Substitutions in an antibody Fv designed against HslJ

The starting design is an antibody Fv modelled against the heat shock protein HslJ from Taibaiella, where it lies across several strands and their neighbouring loops. All structures and binding outcomes here are computed, and none is measured.

Target sequence: MRYLLVLSLFALASCSATRQTGKSADTAAKASLKGTVWTLSRIPGTEMEKTRKPVTILLSDTSARYGGYGGCNGYGGDYVLNGDSLKLGEVLATMMACKPGSHTENNFFKALRETNMYQISGDKLLLKNGNTTLAELTRSKKD

Starting design: VH: QVQLQQSGAELVKPGASVKLSCKASGYFAELFDMYWVKQRPGQGLEWIGEIDPYDGDTNFNEKFKSKATLTVDKSSSTAYMQLSSLTSEDSAVYYCTRESQYFYWGQGTLVTVSA VL: DIQMTQSPASLSVSVGETVTITCRASENIDYMLAWYQQKQGKSPQLLVYAATVLVDGVPSRFSGSGSGTQYSLKINSLQSEDFGSYYCQHATEDSWTFGGGTKLEIK

Folding the sequences together gives this model.
Amino acid sequence: MRYLLVLSLFALASCSATRQTGKSADTAAKASLKGTVWTLSRIPGTEMEKTRKPVTILLSDTSARYGGYGGCNGYGGDYVLNGDSLKLGEVLATMMACKPGSHTENNFFKALRETNMYQISGDKLLLKNGNTTLAELTRSKKD
Amino acid sequence: QVQLQQSGAELVKPGASVKLSCKASGYFAELFDMYWVKQRPGQGLEWIGEIDPYDGDTNFNEKFKSKATLTVDKSSSTAYMQLSSLTSEDSAVYYCTRESQYFYWGQGTLVTVSA
Amino acid sequence: DIQMTQSPASLSVSVGETVTITCRASENIDYMLAWYQQKQGKSPQLLVYAATVLVDGVPSRFSGSGSGTQYSLKINSLQSEDFGSYYCQHATEDSWTFGGGTKLEIK
């Protein structure tokens, strides 16, 4: 009597997210995506005009909403976040007329609409579509 | 939902000052600019100015630049407007409002300047 | 600065009528116009932005139209709750400009 139990081992993709090891008690400020005000530093392939105040985004850590200053108008919308996947949905903005020749707000809103991923390295946030960086932001400072 | 709660009615004498408040509640209370609008009885709407609650930066209608002072207290999400050197022309309802997809106006504060 | 001329200043009408309110800008504002309703004793409420886009919850009997320097708010089949004052508005980073208003009264 031989009954072979064939256990098909599906490759255990290591889904253990316990990458906590190796961090010393260093309190170095690593920004989290949510709850941080991010200031736009660069939109690849464009020049940014000087705006009245810094262009910003904040993703709420208490709701699935985001908002900020787009360079002319205030704006906001709803986000969906799953791991590194980020969808900012439809950008809803006020309708003030911007200064002639301005283009940063339109370029930034386009980057938000096209975002499907993000990456944080220290105090920098990259909004991405696949491997393409759409916008580069830095954690906001009050100084 | 964002709500704007304004301070109560004021009865004041010519030459005095008054400080009006507008408290924002809800998410993003400290992100969007706060705008102030004047409406004299039976008349239209006049924009006074705006303040960014994040850094206190202001922008004024030139007509009101010497009349109104805008400030913000970030810890309480409250914007303030001080009106100085009051005259009968300052008797009005004063509104605060936010520019966002969920446009909400405060209920208004009646200021009556009477000898 | 841009001037906003709103007409008529007042209008006496009956429930069920169609009303048109107009706003003329001193220069091309490229659809950057909003309409507000203010009922007696209440704060203003936004009805229309970008000249033609109704705010969620505004009844479909309201419509905005226009281009360039000429814009209109139309109220089809007026209801009793529609009486009050109406204002157009244009805004830039530097300033807000309101029309003079239109008082809509029961005939």
């Amino acid at each position: 009597m031989r009954y072979l139990l064939v256990l098909s081992l599906f490759a255990l993709a290591s889904c253990s997210a316990t990458r906590q090891t190796g961090k010393s008690a260093d309190t170095a400020a690593k920004a989290s995506l949510k709850g941080t005000v991010w200031t736009l530093s660069r939109i690849p392939g464009t020049e940014m005009e000087k705006t009245r105040k810094p262009v910003t985004i904040l993703l709420s850590d208490t709701s699935a909403r985001y908002g900020g200053y787009g360079g002319c108008n205030g704006y906001g919308g709803d986000y969906v976040l799953n791991g590194d996947s980020l969808k900012l949905g439809e950008v809803l903005a006020t309708m003030m007329a911007c200064k002639p020749g301005s283009h940063t707000e339109n370029n930034f809103f386009k980057a938000l609409r096209e975002t499907n991923m993000y990456q944080i390295s220290g105090d920098k946030l990259l909004l991405k579509n696949g491997n393409t960086t759409l916008a580069e932001l830095t954690r906001s400072k009050k100084d | 939902q964002v709500q704007l709660q304004q301070s109560g009615a004021e009865l004041v004498k010519p030459g005095a000052s008054v400080k009006l408040s507008c408290k924002a509640s809800g998410y993003f209370a400290e992100l969007f600019d706060m705008y102030w609008v004047k409406q004299r009885p039976g008349q239209g709407l006049e924009w006074i100015g705006e303040i960014d609650p994040y850094d206190g930066d202001t922008n004024f209608n030139e007509k009101f630049k010497s009349k109104a002072t805008l400030t913000v207290d970030k810890s309480s999400s409250t914007a303030y407007m001080q009106l100085s050197s009051l005259t009968s022309e300052d008797s009005a309802v004063y509104y605060c409002t936010r520019e966002s997809q969920y446009f909400y106006w405060g209920q208004g504060t009646l200021v009556t300047v009477s000898a | 600065d841009i001037q906003m001329t709103q007409s008529p200043a007042s209008l006496s009408v009956s429930v069920g009528e169609t009303v048109t309110i107009t706003c003329r800008a001193s220069e091309n504002i490229d659809y950057m116009l909003a309409w507000y309703q203010q009922k007696q004793g209440k704060s203003p409420q936004l009805l229309v932005y970008a000249a033609t886009v109704l705010v969620d919850g505004v009844p479909s009997r309201f419509s905005g139209s226009g281009s360039g320097t000429q814009y209109s708010l139309k109220i089809n089949s007026l209801q009793s709750e529609d009486f009050g004052s109406y204002y157009c508005q244009h805004a830039t980073e530097d300033s807000w400009t309101f029309g003079g208003g239109t008082k809509l009264e029961i005939k």

Residues are numbered sequentially along each chain, not by an antibody scheme. Heavy-chain Y27, F28, L31 and F32 cover the target strands around L58, R65 and G74, while heavy-chain D33, E50 and D52 form salt bridges with the target's basic pair, R52 and K53. Heavy-chain CDR3 and the light chain share the target loop from L92 to A97. Each mutant is compared with the reference, the best design so far.

Heavy-chain Y102 rests against target R65 and hydrogen-bonds to it. What does Y102E do?

The mutant ranks about the same, so the reference stays. The glutamate finds no steady partner, and heavy-chain F103 loses contact with target T94. The tyrosine's hold on the arginine apparently contributes little.

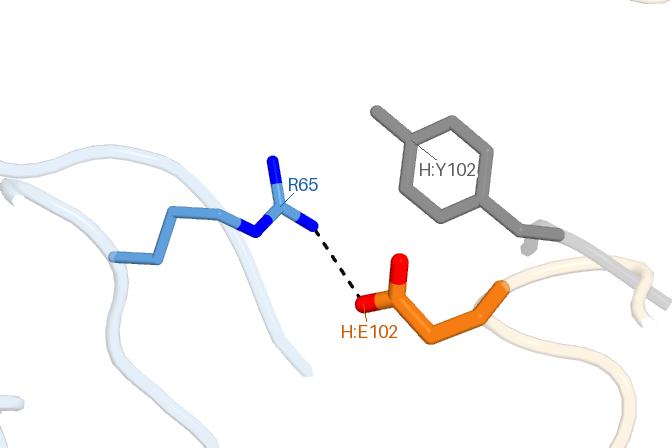
Heavy-chain Y102E beside target R65, with the old side chain gray, the new one orange and the target blue. These views use one predicted model apiece and draw its polar contacts as dashes; the text counts only contacts that most of the models share.

Heavy-chain F28 lies on target L58, R65 and Y66, heavy-chain S100 grazes target T94, and light-chain M32 touches target M95 and A97. How do heavy-chain F28N and S100G fare with light-chain M32Y?

This mutant is predicted to bind better and becomes the reference. The asparagine keeps target L58, the glycine makes a backbone hydrogen bond with target Y75, and the tyrosine adds target M96. Glycine may let the loop approach more closely, and a ring may cover the methionines better, but their shares cannot be separated.

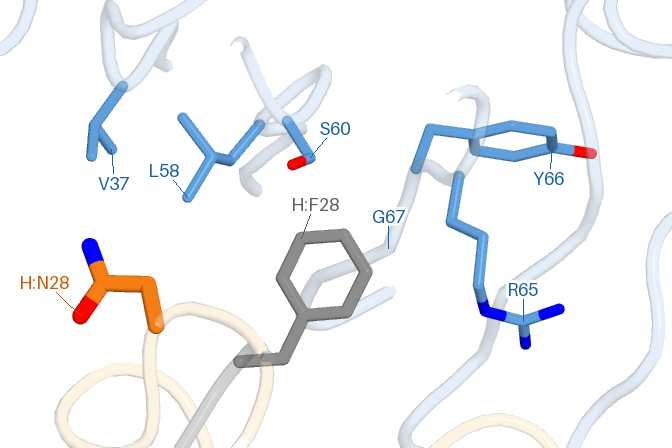
Heavy-chain F28N near target L58, R65 and Y66.

What follows from heavy-chain E50Q and F103A, where the glutamate brushes target R52 and the phenylalanine sits against target T94 and M96?

The pair ranks worse and is dropped. The mutant cannot be placed reliably on the target, so its contacts are unknown. Removing a ring from the methionine-bearing loop is a plausible cost, as is removing a charge near the arginine.

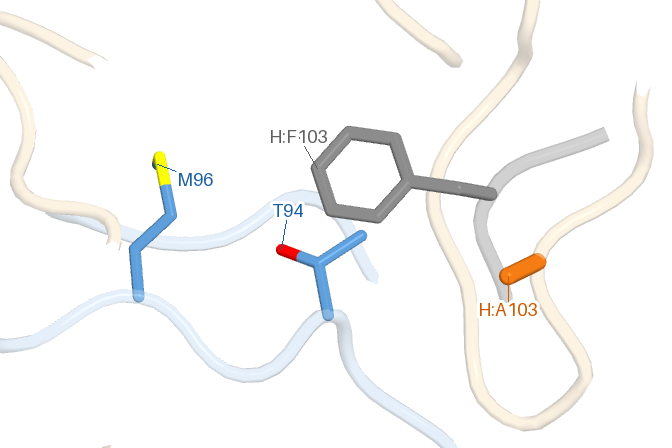
Heavy-chain F103A with target T94 and M96.

Heavy-chain F32 now covers target G67 and G68, while heavy-chain E99 pairs with target K53 and bonds to the backbone of target G74. What happens with F32Y and E99D?

The result is far superior by the score, and both are carried forward. The tyrosine hydrogen-bonds to the backbone of target G68 and Y75. The aspartate gives up the salt bridge, keeps the backbone bond and touches target T94. Glycines leave a strand exposed, which probably suits a flat ring bearing a hydroxyl, though the shorter acid may also help.

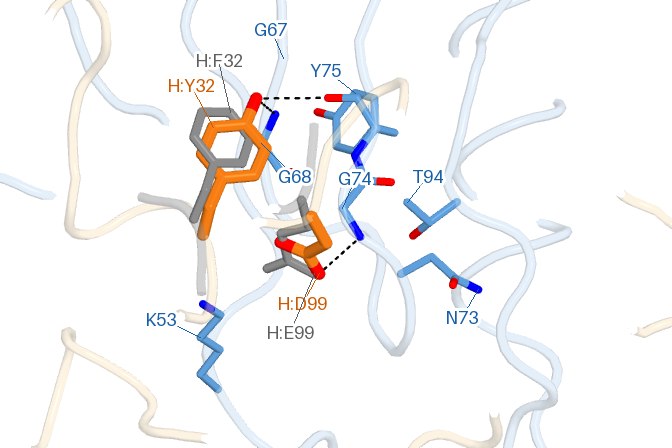
Heavy-chain F32Y and E99D among target K53, G67, G68, G74, Y75 and T94.

What if that tyrosine changes through heavy-chain Y32K, while light-chain E93W replaces a glutamate touching target R52, C72 and A97 through K99?

Predicted binding is far worse. The lysine retains the bond to target Y75 but does not cover the glycines, and the tryptophan loses target R52 and C72. A flexible chain is probably a poor replacement for the ring, although either substitution could be responsible.

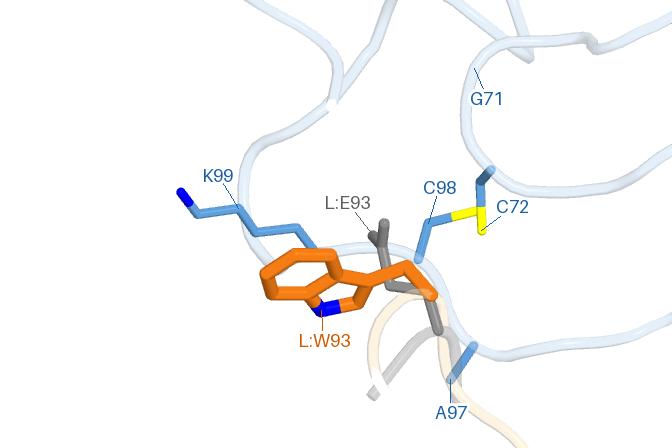
Light-chain E93W beside target C72, A97, C98 and K99.

Heavy-chain L31 touches target V37 and L58, and heavy-chain D33 forms a salt bridge with target K53. How do L31V and D33S compare?

They rank better and enter the reference. The valine keeps both contacts and adds target G68, while the serine hydrogen-bonds to target K53. Heavy-chain Y27 gains a bond to target R65, and heavy-chain N28 one to the backbone of target L58. Although a few other contacts disappear, smaller side chains may let this loop settle against the strands.

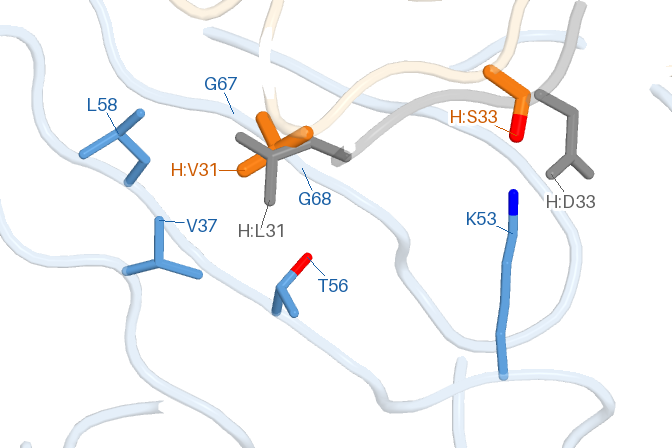
Heavy-chain L31V and D33S with target V37, K53, L58 and G68.

That valine meets target V37, L58 and G68, heavy-chain G100 skims the target around Y75 and T94, and light-chain W96 leans on target M96. What comes of heavy-chain V31I and G100E with light-chain W96M?

By the score, the mutant is far inferior. The isoleucine loses target V37 and L58 despite a new backbone bond to target K53, the glutamate makes only glancing contact, and the methionine has no steady partner. Lost nonpolar packing and an unpaired charge in a close-fitting spot are both likely costs.

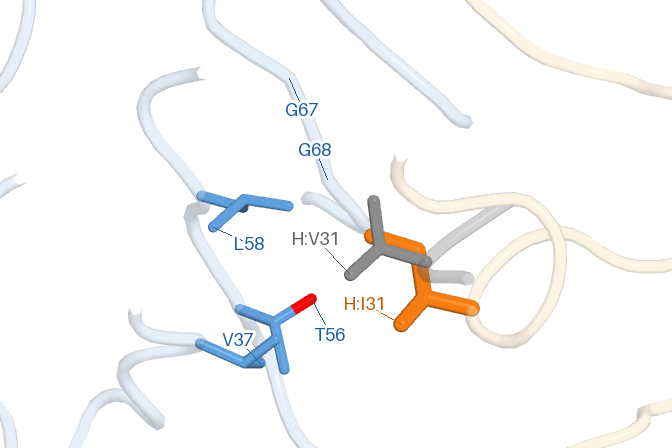
Heavy-chain V31I near target V37, L58 and G68.

How does the design respond to heavy-chain V31K, at that same site, together with heavy-chain F103L, at the ring on target T94 and M96?

It ranks far worse, and no dependable binding arrangement emerges. Chemistry suggests that lysine is ill suited to the nonpolar patch and that leucine cannot fill in for the ring, but there are no contacts to confirm either idea.

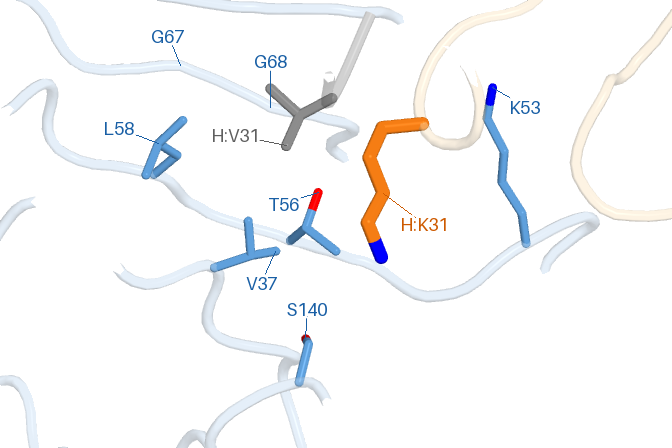
Heavy-chain V31K with target V37, K53, L58 and G68.

Heavy-chain Q101 bonds to target R65 and touches target G76 and L92. Light-chain A91 meets target M96 and the backbone of A97, both of which light-chain T92 only brushes. What do heavy-chain Q101M and light-chain A91W and T92Y do together?

The mutant is predicted to bind far worse, and its position on the target is uncertain. Two large rings may crowd a close backbone approach, and methionine cannot reproduce the glutamine's hydrogen bond.

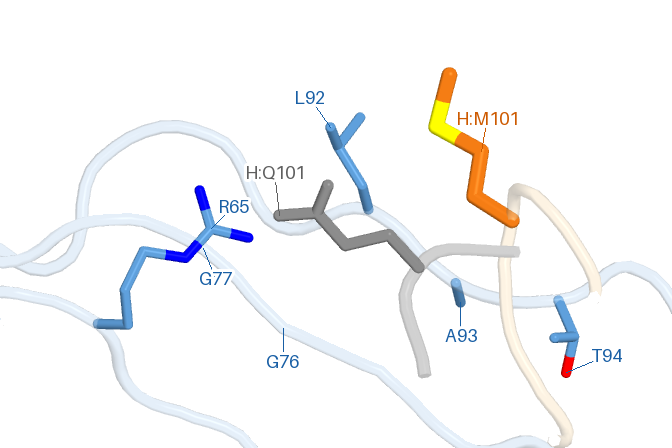
Heavy-chain Q101M, overlaid on the reference pose, near target R65, G76 and L92.

Heavy-chain N28 holds target L58, heavy-chain Y32 covers target G67 and G68, and light-chain T92 grazes target M96 and A97. Where do heavy-chain N28F and Y32L with light-chain T92F leave the design?

It ranks far worse. The antibody shifts, putting heavy-chain F28 on target G76 and L92, heavy-chain L32 on target G74, and light-chain F92 on target A97 through K99. This new packing seemingly fails to repay the hydrogen bonds that asparagine and tyrosine make to the target backbone.

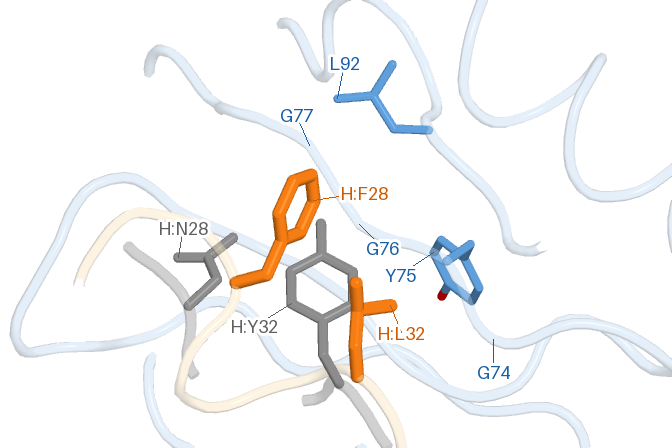
Heavy-chain N28F and Y32L near target G74, G76 and L92, with the reference overlaid on the mutant's pose.

Light-chain Y32 spans target M95, M96 and A97. What is the effect of light-chain Y32W alone?

The larger ring is inferior by the score. It touches the same residues, but light-chain E93 loses target C72 and its backbone bond with target A97, and heavy-chain Y32 loses its bond to target G68. The extra bulk probably disturbs the fit elsewhere.

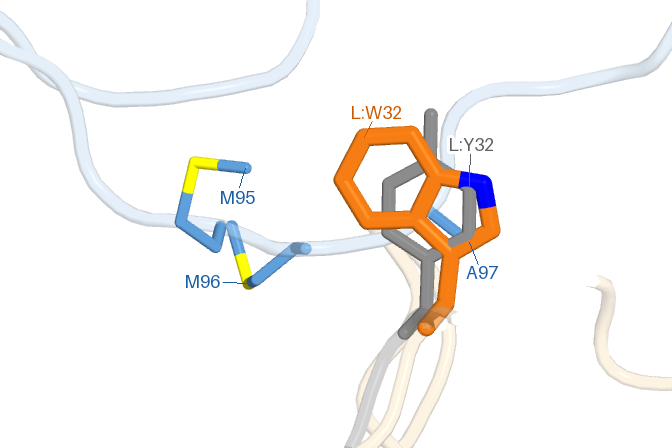
Light-chain Y32W against target M95, M96 and A97.

What about heavy-chain Y32R, at the ring over target G67 and G68, combined with light-chain D94G, at an aspartate paired with target K99?

This combination is predicted to bind far worse. The arginine merely skims target G74 through G76, and the glycine makes no lasting contact. Light-chain E93 gains bonds to target R52 and Y69, but these apparently cannot offset the missing ring and the aspartate's salt bridge.

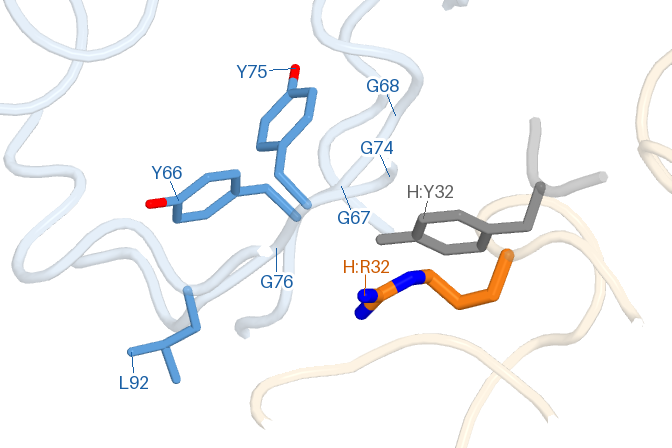
Heavy-chain Y32R near target G67, G68 and G74 through G76.

Heavy-chain D55 has no steady contact with the target. How does D55F fare?

It ranks better and is kept. The phenylalanine nestles against target P54, T56 and K142, whose carbon-rich portions likely suit a ring more than a carboxylate. This substitution stands alone, so it earns the credit, though part may be indirect: light-chain E93 trades its backbone bond with target A97 for a salt bridge to target R52 and a hydrogen bond to target Y69.

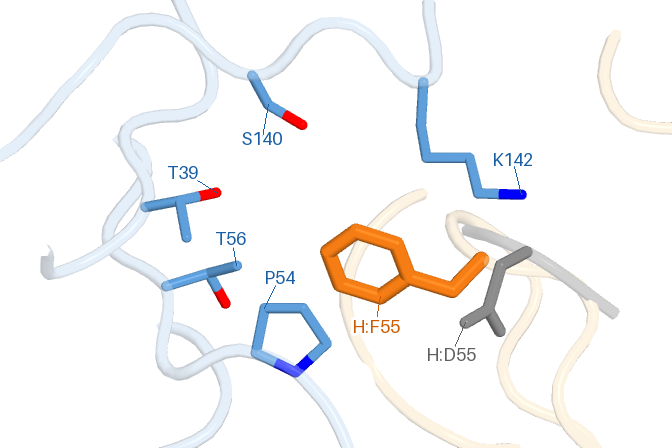
Heavy-chain D55F with target P54, T56 and K142.

Light-chain E93 now engages target R52, Y69 and C72, while light-chain D94 only brushes target K99. What results from E93L and D94E?

The score marks the mutant as far inferior. The leucine reaches target R52 only through its own backbone, the new glutamate finds no partner, and heavy-chain D57 loses its salt bridge to that arginine. The loss of charge pairing around target R52 is the likely cause.

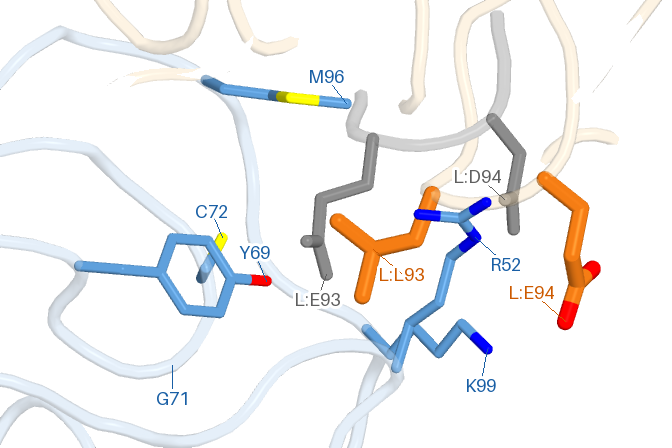
Light-chain E93L and D94E near target R52, Y69, C72 and K99.

Heavy-chain Y32 lies on target G67, G68 and Y75, and heavy-chain Y54 on target V37, S140, K142 and D143. What happens under Y32D and Y54D?

The mutant ranks far worse. The first aspartate scarcely reaches target G68, the second holds nothing steadily, and heavy-chain N28 loses target L58 and G67. Short acids presumably cannot supply the broad surfaces of the rings.

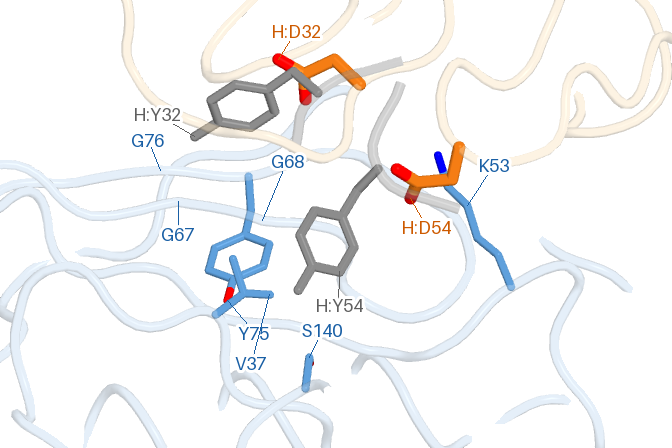
Heavy-chain Y32D and Y54D among target V37, G67, G68, Y75 and S140.

Heavy-chain Y27 rests on target R65 and bonds to it, and heavy-chain F103 contacts target T94 and M96. How do Y27N and F103Q turn out?

Binding is predicted to be far worse, with no trustworthy placement from which to read contacts. Every mutant that replaces heavy-chain F103 shares this uncertainty, which suggests that the ring matters, although each also carries another substitution.

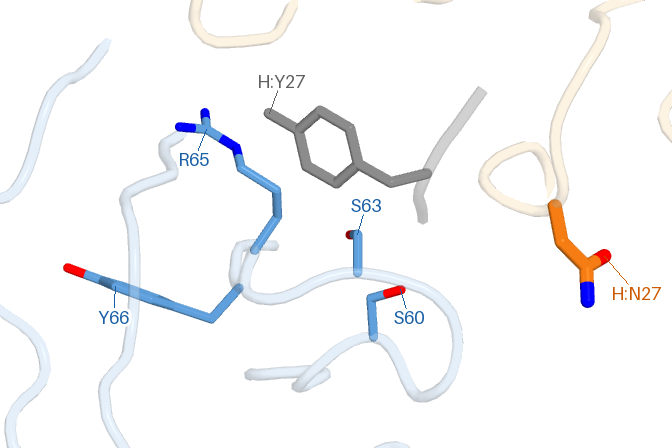
Heavy-chain Y27N, overlaid on the reference pose, near target S60, S63 and R65.

The best design overall is therefore the reference established by heavy-chain D55F. It carries heavy-chain F28N, L31V, F32Y, D33S, D55F, E99D and S100G, plus light-chain M32Y. It ranks far better than the start, and its interface is predicted with confidence.

Final design: VH: QVQLQQSGAELVKPGASVKLSCKASGYNAEVYSMYWVKQRPGQGLEWIGEIDPYFGDTNFNEKFKSKATLTVDKSSSTAYMQLSSLTSEDSAVYYCTRDGQYFYWGQGTLVTVSA VL: DIQMTQSPASLSVSVGETVTITCRASENIDYYLAWYQQKQGKSPQLLVYAATVLVDGVPSRFSGSGSGTQYSLKINSLQSEDFGSYYCQHATEDSWTFGGGTKLEIK

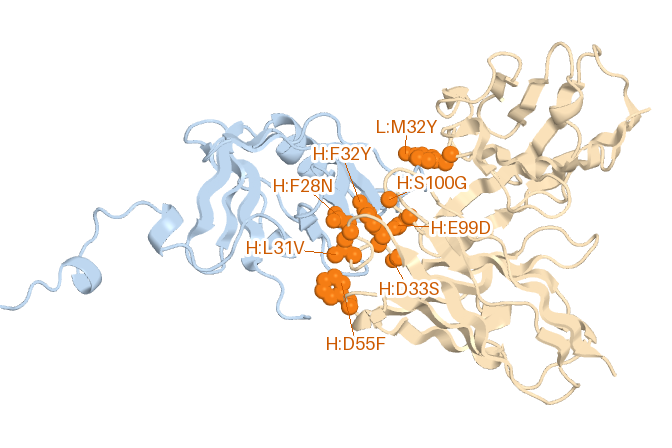
The whole final complex, with the target pale blue, the binder pale orange and side chains that differ from the start as orange spheres.

On the target's glycine-rich strands, the predictions favor a close fit with hydrogen bonds to exposed backbone, supplied by heavy-chain Y32, N28 and G100. Nearby, they favor a compact nonpolar heavy-chain V31 against target V37 and L58, with heavy-chain Y27 and Q101 bonding to target R65. Around this centre they favor aromatic rings: heavy-chain F103 and light-chain Y32 on the target's methionine loop, and heavy-chain Y54 and F55 near target K142. Target R52 and K53 are met by acids at heavy-chain 50, 52 and 57 and light-chain 93, while a small polar serine serves at heavy-chain 33.

The predictions disfavor charged or aliphatic replacements for heavy-chain Y32, removal of the ring at heavy-chain 103 or the acid at light-chain 93, and added bulk at heavy-chain 31 and 100 or light-chain 32 and 91. Most of these preferences are inferred from combined substitutions or modelled contacts. The most directly supported are phenylalanine over aspartate at heavy-chain 55 and tyrosine over tryptophan at light-chain 32.